A phenylalanine on a strand of the SH3 domain-binding glutamic acid-rich-like protein offered a flat, nonpolar surface, and a 92-residue minibinder laid its first helix across it. No experiment stands behind the structures or affinities described here; all were computed.

Target sequence: EMPVKVFFTSVSGSTQIKKNQERVFSILNAKKIPFQPVDISQSSDDKDLMRQGAGDPTALPPQIFNGDVYCGDISAFDNAIEMEQLEDFLKL

Starting binder: SNSDDENDELYAKMDIDQLRVNVFVVRQYLRWGFGKSPDRLVVILRKLIKAAEDKIEEYEESDGEDSEEKIEELEDIKEKLEALLEEAKALQ

Predicted complex (target, then binder):
């Protein structure tokens, strides 16, 4: 009902974060799953929302949600891909 | 409200990687909507194009070893942003 959201950062010195975000975007696009990218670098409120929803005050992007409901981080996403349960992970 | 002023400073400081990811981000918003109006996307796209132009100017003035390659990348990014701007304007 609500869109899949991917909280990400456009401002990061971490190559790993950049690669993780690109992988999430690429896979969701390839599977034609609509998602709203939310850039936490342009809003501290969105950064706080990401961390509060993940239940982790140090959470790093990417973080995946369905509307306001937390789905998981990059490790959970990769596991869902491996288990062929991506739609269940995204709560679709 | 306050996020618009913060975003202006962030756009001015964007590097090539940040501009490139924003091509993808705006394309997602144009494709799926997510509550961002075409009027808002036109504003964002004009700021991104200005940022790309400013970065090209910086490289032209510095004449560094990699400047011509970076200018080519930025011209490609700018071309994509201009195409997205035309798409957004058509939706107004």
């Amino acid at each position: 009902e609500m869109p899949v959201k991917v909280f990400f950062t456009s401002v990061s010195g971490s190559t790993q974060i950049k690669k993780n975000q690109e992988r999430v975007f690429s896979i969701l696009n390839a599977k034609k799953i609509p998602f709203q990218p939310v850039d936490i670098s342009q809003s501290s409120d969105d950064k706080d929302l990401m961390r509060q929803g993940a239940g982790d005050p140090t959470a790093l992007p990417p973080q995946i949600f369905n509307g306001d409901v937390y789905c998981g981080d990059i490790s959970a996403f990769d596991n869902a891909i491996e288990m062929e349960q991506l739609e269940d992970f995204l709560k679709l | 409200s306050n996020s618009d002023d913060e975003n202006d400073e962030l756009y001015a400081k964007m590097d090539i990687d940040q501009l490139r990811v924003n091509v993808f981000v705006v394309r997602q918003y144009l494709r799926w909507g997510f509550g961002k109006s075409p009027d808002r996307l036109v504003v964002i796209l004009r700021k991104l194009i200005k940022a790309a132009e400013d970065k090209i100017e910086e490289y032209e003035e510095s004449d560094g070893e990699d400047s011509e390659e970076k200018i080519e990348e930025l011209e490609d990014i700018k071309e994509k942003l201009e195409a997205l701007l035309e798409e957004a304007k058509a939706l107004q």

That phenylalanine, target F8, lay against binder V21 and V25. Each mutant was made from the best design so far, the incumbent, and compared with it. Residues below belong to the binder unless marked as the target's.

## Mutant 1: Q18D/F24M

Q18D/F24M was expected to raise affinity greatly. Q18 had hydrogen-bonded to the backbone of target S10; D18 bonded to that of target S12 and formed a salt bridge with target K18. M24 kept target F25 but exchanged target N29 and F35 for S26. The charge pair was a plausible source of the gain, although neither replacement was tested alone. Both were carried forward.

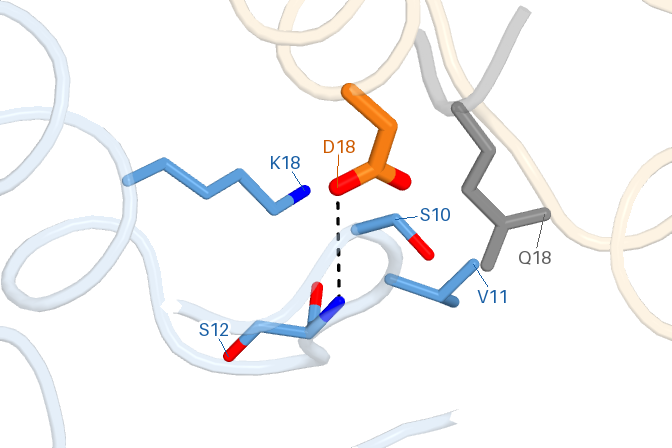
Q18D beside target S10, V11, S12 and K18, with the old side chain gray, the new one orange and target residues blue. Dashes in these pictures mark polar contacts in a single prediction; only those that persist from model to model count as bonds in the text.

## Mutant 2: M14E/Y29D

The binder was changed by M14E/Y29D, and severe impairment of binding was predicted. M14 had rested on target S10 and V11, while Y29 had covered target P37 and hydrogen-bonded to its backbone. The mutant could not be placed reliably, so a poor fit of carboxylates at these packing sites was only an inference. The incumbent stayed.

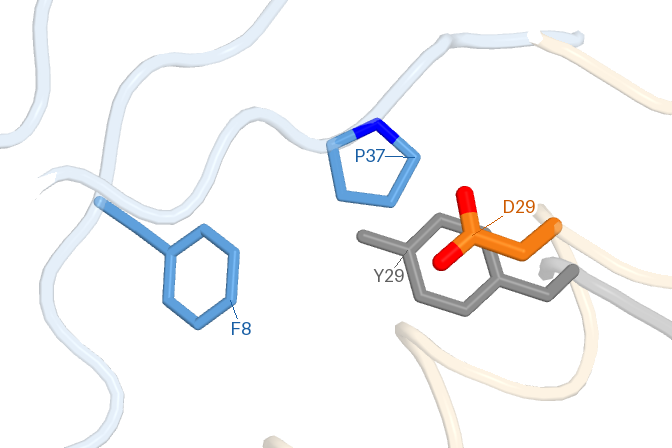
Y29D beside target F8 and P37.

## Mutant 3: L10A/D18V

Were L10A/D18V adopted, the target would be held far more weakly, by prediction. L10 had reached target V11, S41 and Q42, whereas alanine only grazed the first. V18 still touched target K18 but made neither the salt bridge nor the backbone hydrogen bond. Either replacement could have been costly, and neither was kept.

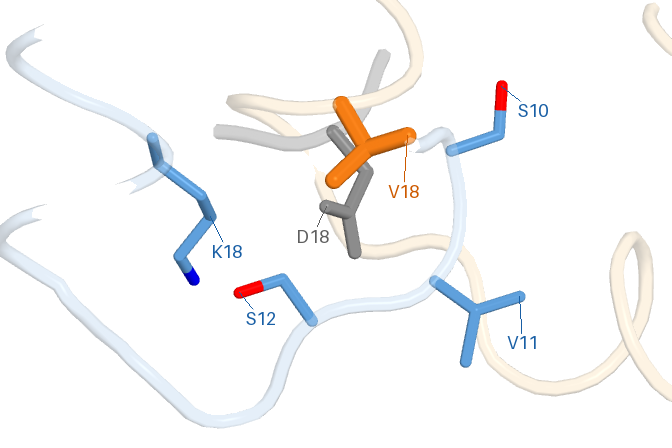
D18V beside target S10, V11, S12 and K18.

## Mutant 4: D17M/V43R

The computed affinity of D17M/V43R came out ahead, making it the incumbent. D17 had touched only target K18; methionine spread across T15, K18 and K19 of the target helix. Lysines have long hydrocarbon stems, which probably suited a flexible nonpolar neighbor. R43, in helix 2, made no lasting target contact, and D18 lost its bond to target S12.

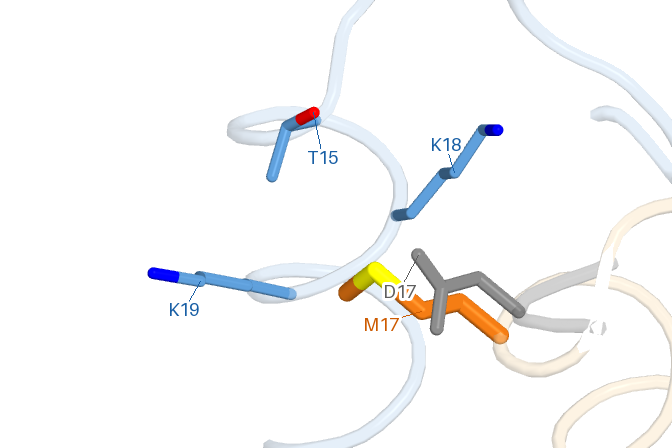
D17M beside target T15, K18 and K19.

## Mutant 5: D18S/F34P

As modelled, D18S/F34P seemed to bind far less strongly than the incumbent and was dropped. No dependable bound arrangement emerged. Serine lacked the charge that had paired D18 with target K18, and proline may have bent the loop while removing the ring that had covered target F35, Q36 and P37.

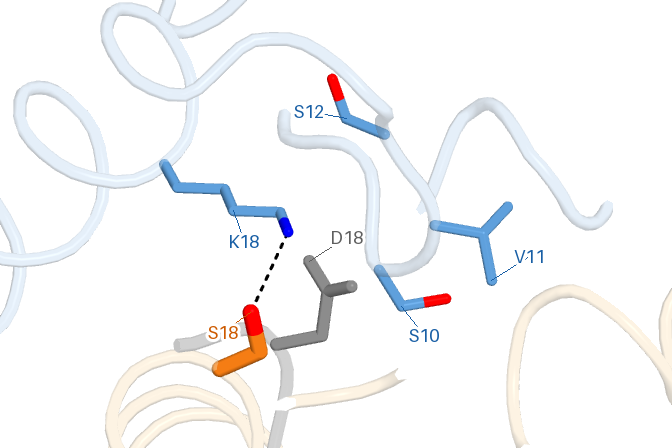
D18S beside target S10, V11, S12 and K18.

## Mutant 6: D18E/M24F

D18E/M24F was expected to lower affinity sharply and was not kept. E18 hydrogen-bonded to the backbone of target S12 but made no salt bridge with target K18, suggesting that reach mattered as well as charge. F24 retained target F25 while trading target E22 for S26 and N29, and may have shared the blame.

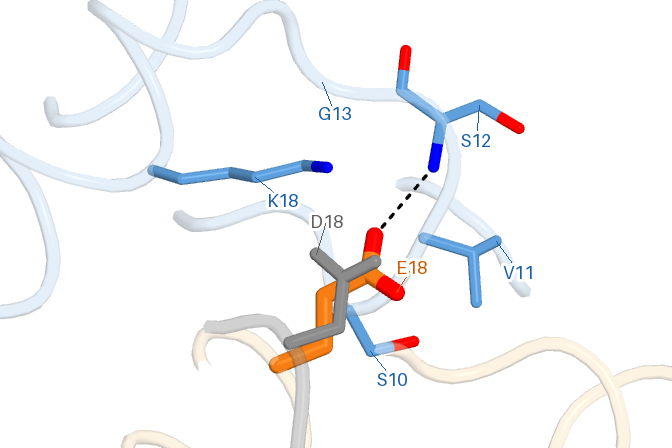
D18E beside target S10, V11, S12, G13 and K18.

## Mutant 7: Q28I/W32V

From Q28I/W32V followed a predicted impairment of binding, so the incumbent stood. I28 still lay against target F35 and P37 but could not reproduce glutamine's hydrogen bond to target N29. V32, presumably too short, lost tryptophan's contact with target P34.

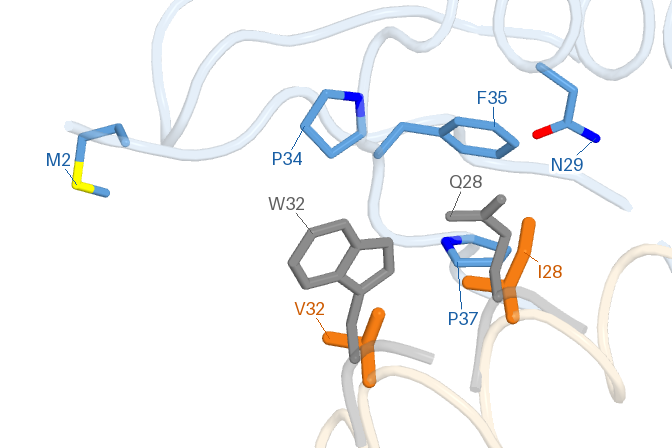
Q28I/W32V beside target M2, N29, P34, F35 and P37.

## Mutant 8: M17W/F34H

With M17W/F34H, the target was predicted to be held much more weakly. W17 kept the two target lysines but lost target T15. H34 reached target M2 and bonded to the backbone of target F35, yet stopped packing against target F35 and P37, and Y29 lost its backbone bond to the latter. The new contacts apparently did not repay these losses, and the pair was discarded.

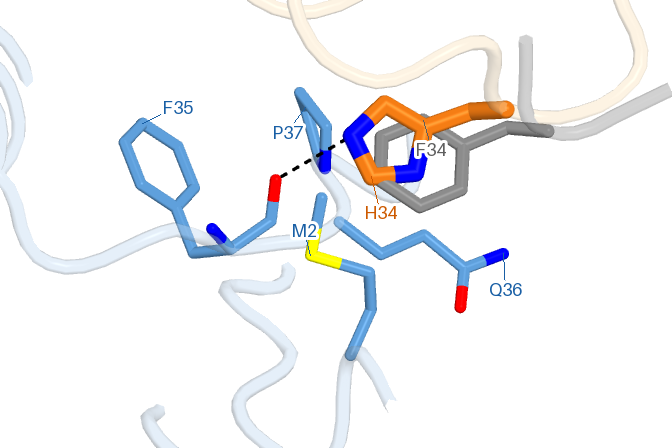
F34H beside target M2, F35, Q36 and P37.

## Mutant 9: K13M/D18K

The predicted affinity of K13M/D18K came out far behind the incumbent's. K13 had only brushed target V11, whereas the replacement at 18 put a positive charge where aspartate had paired with target K18. Repulsion was a reasonable suspicion, but no trustworthy complex was obtained to show it.

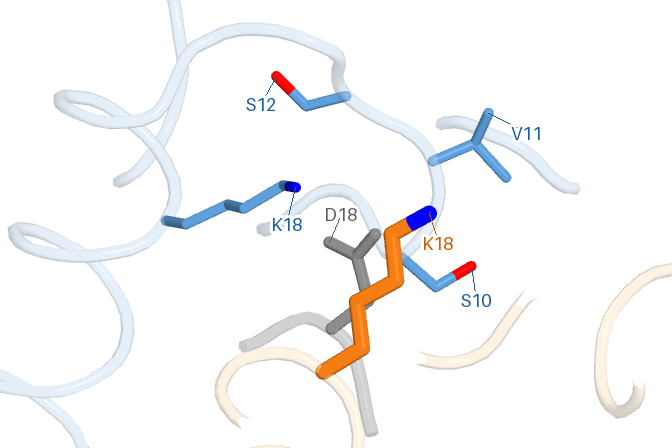
Binder D18K beside target S10, V11, S12 and K18.

## Mutant 10: N22Y/Q28M

N22Y/Q28M seemed, by prediction, to bind about as strongly as the incumbent, which remained. Y22 gave up a backbone bond to target S10, but packed against target F8, S10 and D39 and hydrogen-bonded to the last. M28 preserved glutamine's packing without its bond to target N29. Gains and losses may have cancelled.

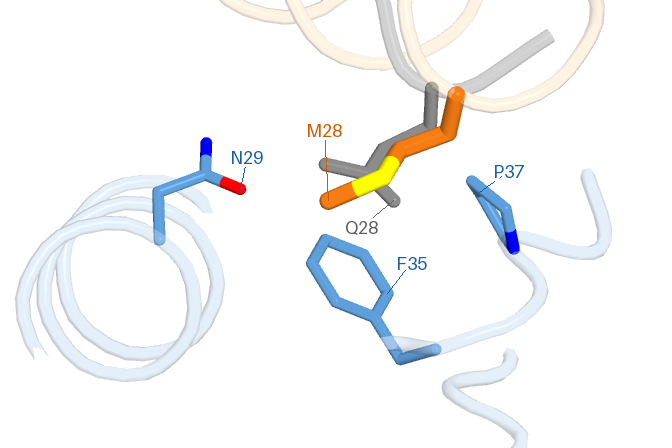
Q28M beside target N29, F35 and P37.

## Mutant 11: M17I/F34S

M17I/F34S was expected to lower affinity and was set aside. The shorter, branched I17 touched target K18 but no longer target T15 or K19. S34 lost steady hold of target F35, Q36 and P37. Reduced packing at either position could explain the decline.

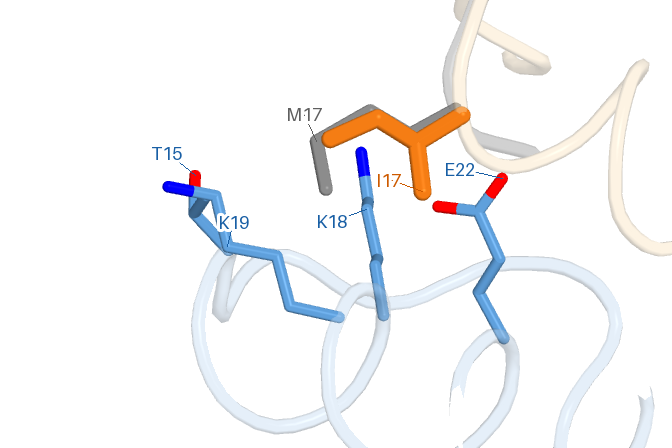
M17I beside target T15, K18, K19 and E22.

## Mutant 12: F34Y

The binder was changed by F34Y alone, and the prediction was enhanced binding. In the loop after helix 1, tyrosine preserved the packing against target F35, Q36 and P37 and added a hydrogen bond to the backbone of target F35. Histidine had made such a bond at the expense of packing; having both probably explained tyrosine's advantage. It was carried forward.

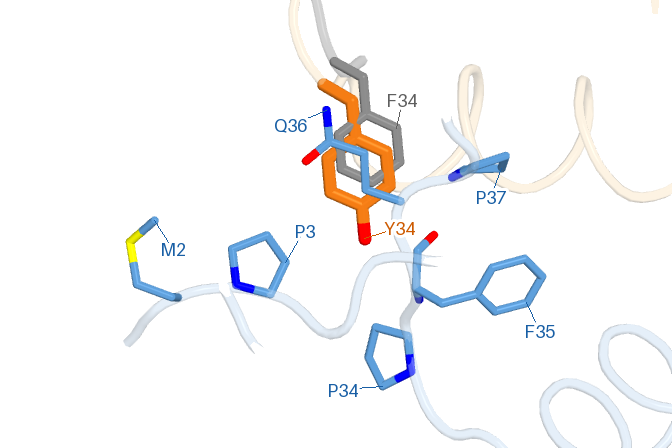
F34Y beside target M2, P3, P34, F35, Q36 and P37.

## Mutant 13: M14A/N22M

With M14A/N22M, the target was predicted to be held more tightly, and this became the incumbent. M22 exchanged asparagine's backbone bond to target S10 for packing against target F8 and S10. A14 surrendered most of its predecessor's contact, so nonpolar coverage of target F8 was the likelier benefit, though it was not isolated.

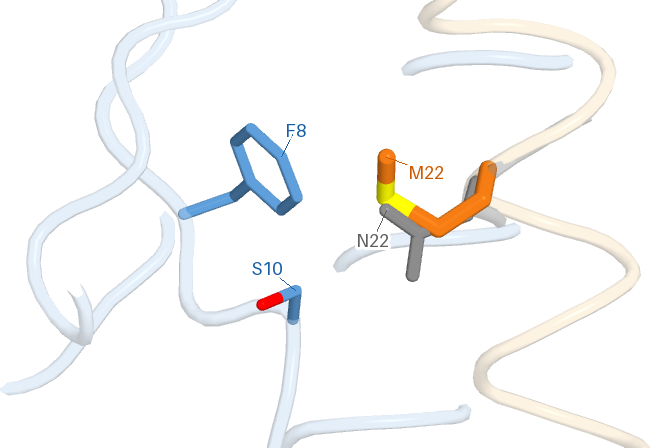
N22M beside target F8 and S10.

## Mutant 14: M17G/M22V

In computed affinity, M17G/M22V fell far behind the incumbent. Glycine abandoned the packing against target K18 and K19, merely skimming target K18 and E22, and may also have loosened helix 1. V22 touched target S10 but no longer reached target F8.

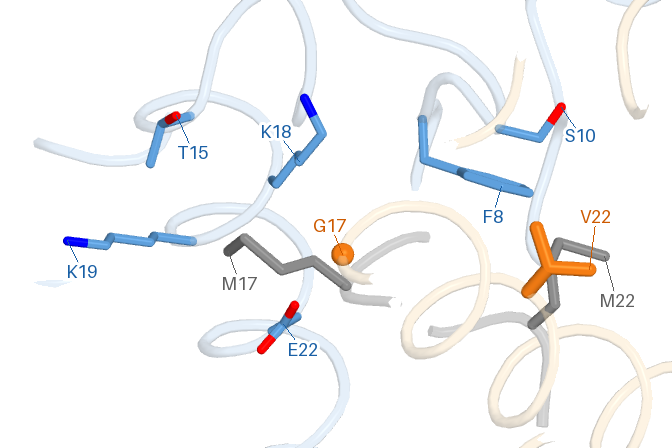
M17G/M22V beside target F8, S10, T15, K18, K19 and E22.

## Mutant 15: V21I/L81F

As modelled, V21I/L81F seemed to bind about as strongly as the incumbent and was not adopted. I21 added target K18 to valine's contacts with target F8, E22 and F25, without evident benefit. Position 81, in helix 3, had no steady target contact before or after.

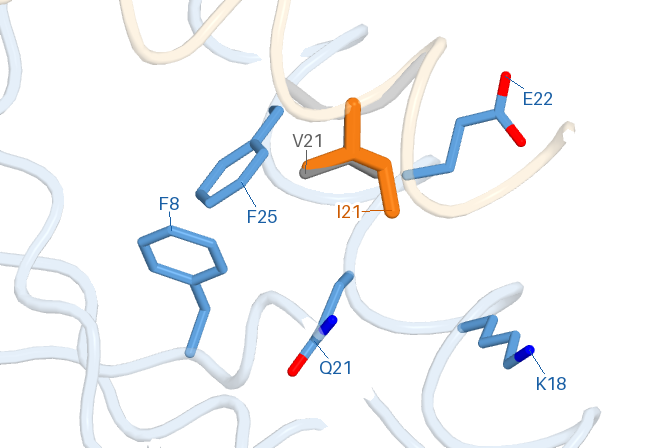
V21I beside target F8, K18, Q21, E22 and F25.

## Mutant 16: W32Y/E57K

W32Y/E57K was expected to leave affinity essentially intact, and the incumbent stayed. Y32 rested on target P34 as tryptophan had, consistent with the liking of aromatic rings for proline. The charge reversal at 57, in helix 2, created no lasting target contact.

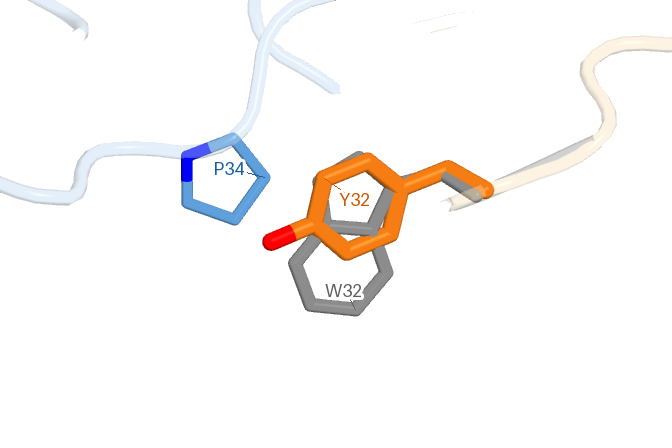
W32Y beside target P34.

## Mutant 17: A12G/V21I

From A12G/V21I followed no net effect on predicted binding, and neither replacement was kept. Loop position 12 did not engage the target in either form. I21 added target K18 and Q21, but again extra contact brought no evident advantage.

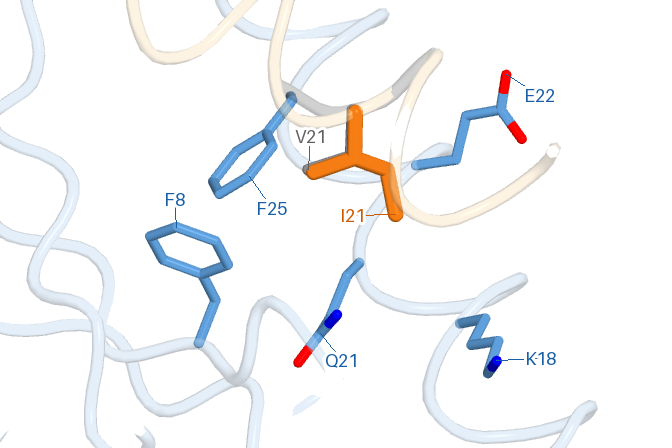
V21I beside target F8, K18, Q21, E22 and F25.

## What the target asked of a binder

The best design was mutant 13, predicted to bind far better than the start. It carried M14A/D17M/Q18D/N22M/F24M/F34Y/V43R.

Final binder: SNSDDENDELYAKADIMDLRVMVMVVRQYLRWGYGKSPDRLVRILRKLIKAAEDKIEEYEESDGEDSEEKIEELEDIKEKLEALLEEAKALQ

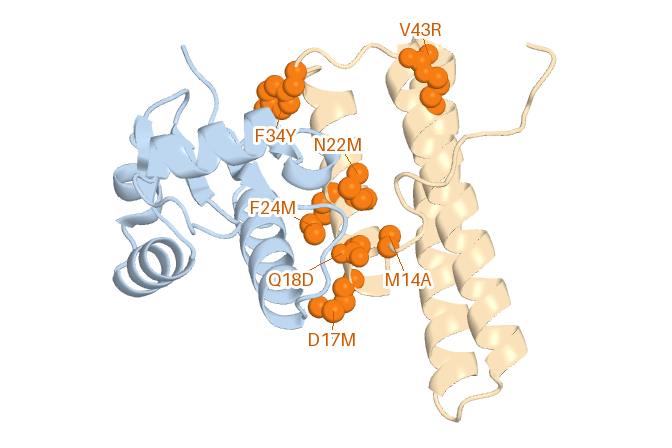
The final complex, with the target pale blue, the binder pale orange and side chains that differ from the start as orange spheres.

Helix 1 and the following loop carried most of the interface. Near target K18, the predictions favored aspartate at 18 for a salt bridge and methionine at 17 for packing. Over target F8 and F25, they favored nonpolar side chains: valine or isoleucine at 21 and methionines at 22 and 24, beside the unvaried V25. Along target P34 to P37, they favored residues that both packed and hydrogen-bonded, namely Q28, Y29 and Y34, with an aromatic ring at 32.

The predictions disfavored mutants that removed, reversed or extended the charge at 18, put tryptophan, isoleucine or glycine at 17, introduced acids at 14 and 29, or gave up the large rings at 32 and 34. Only F34Y was tested alone, so the other preferences were inferred from paired replacements.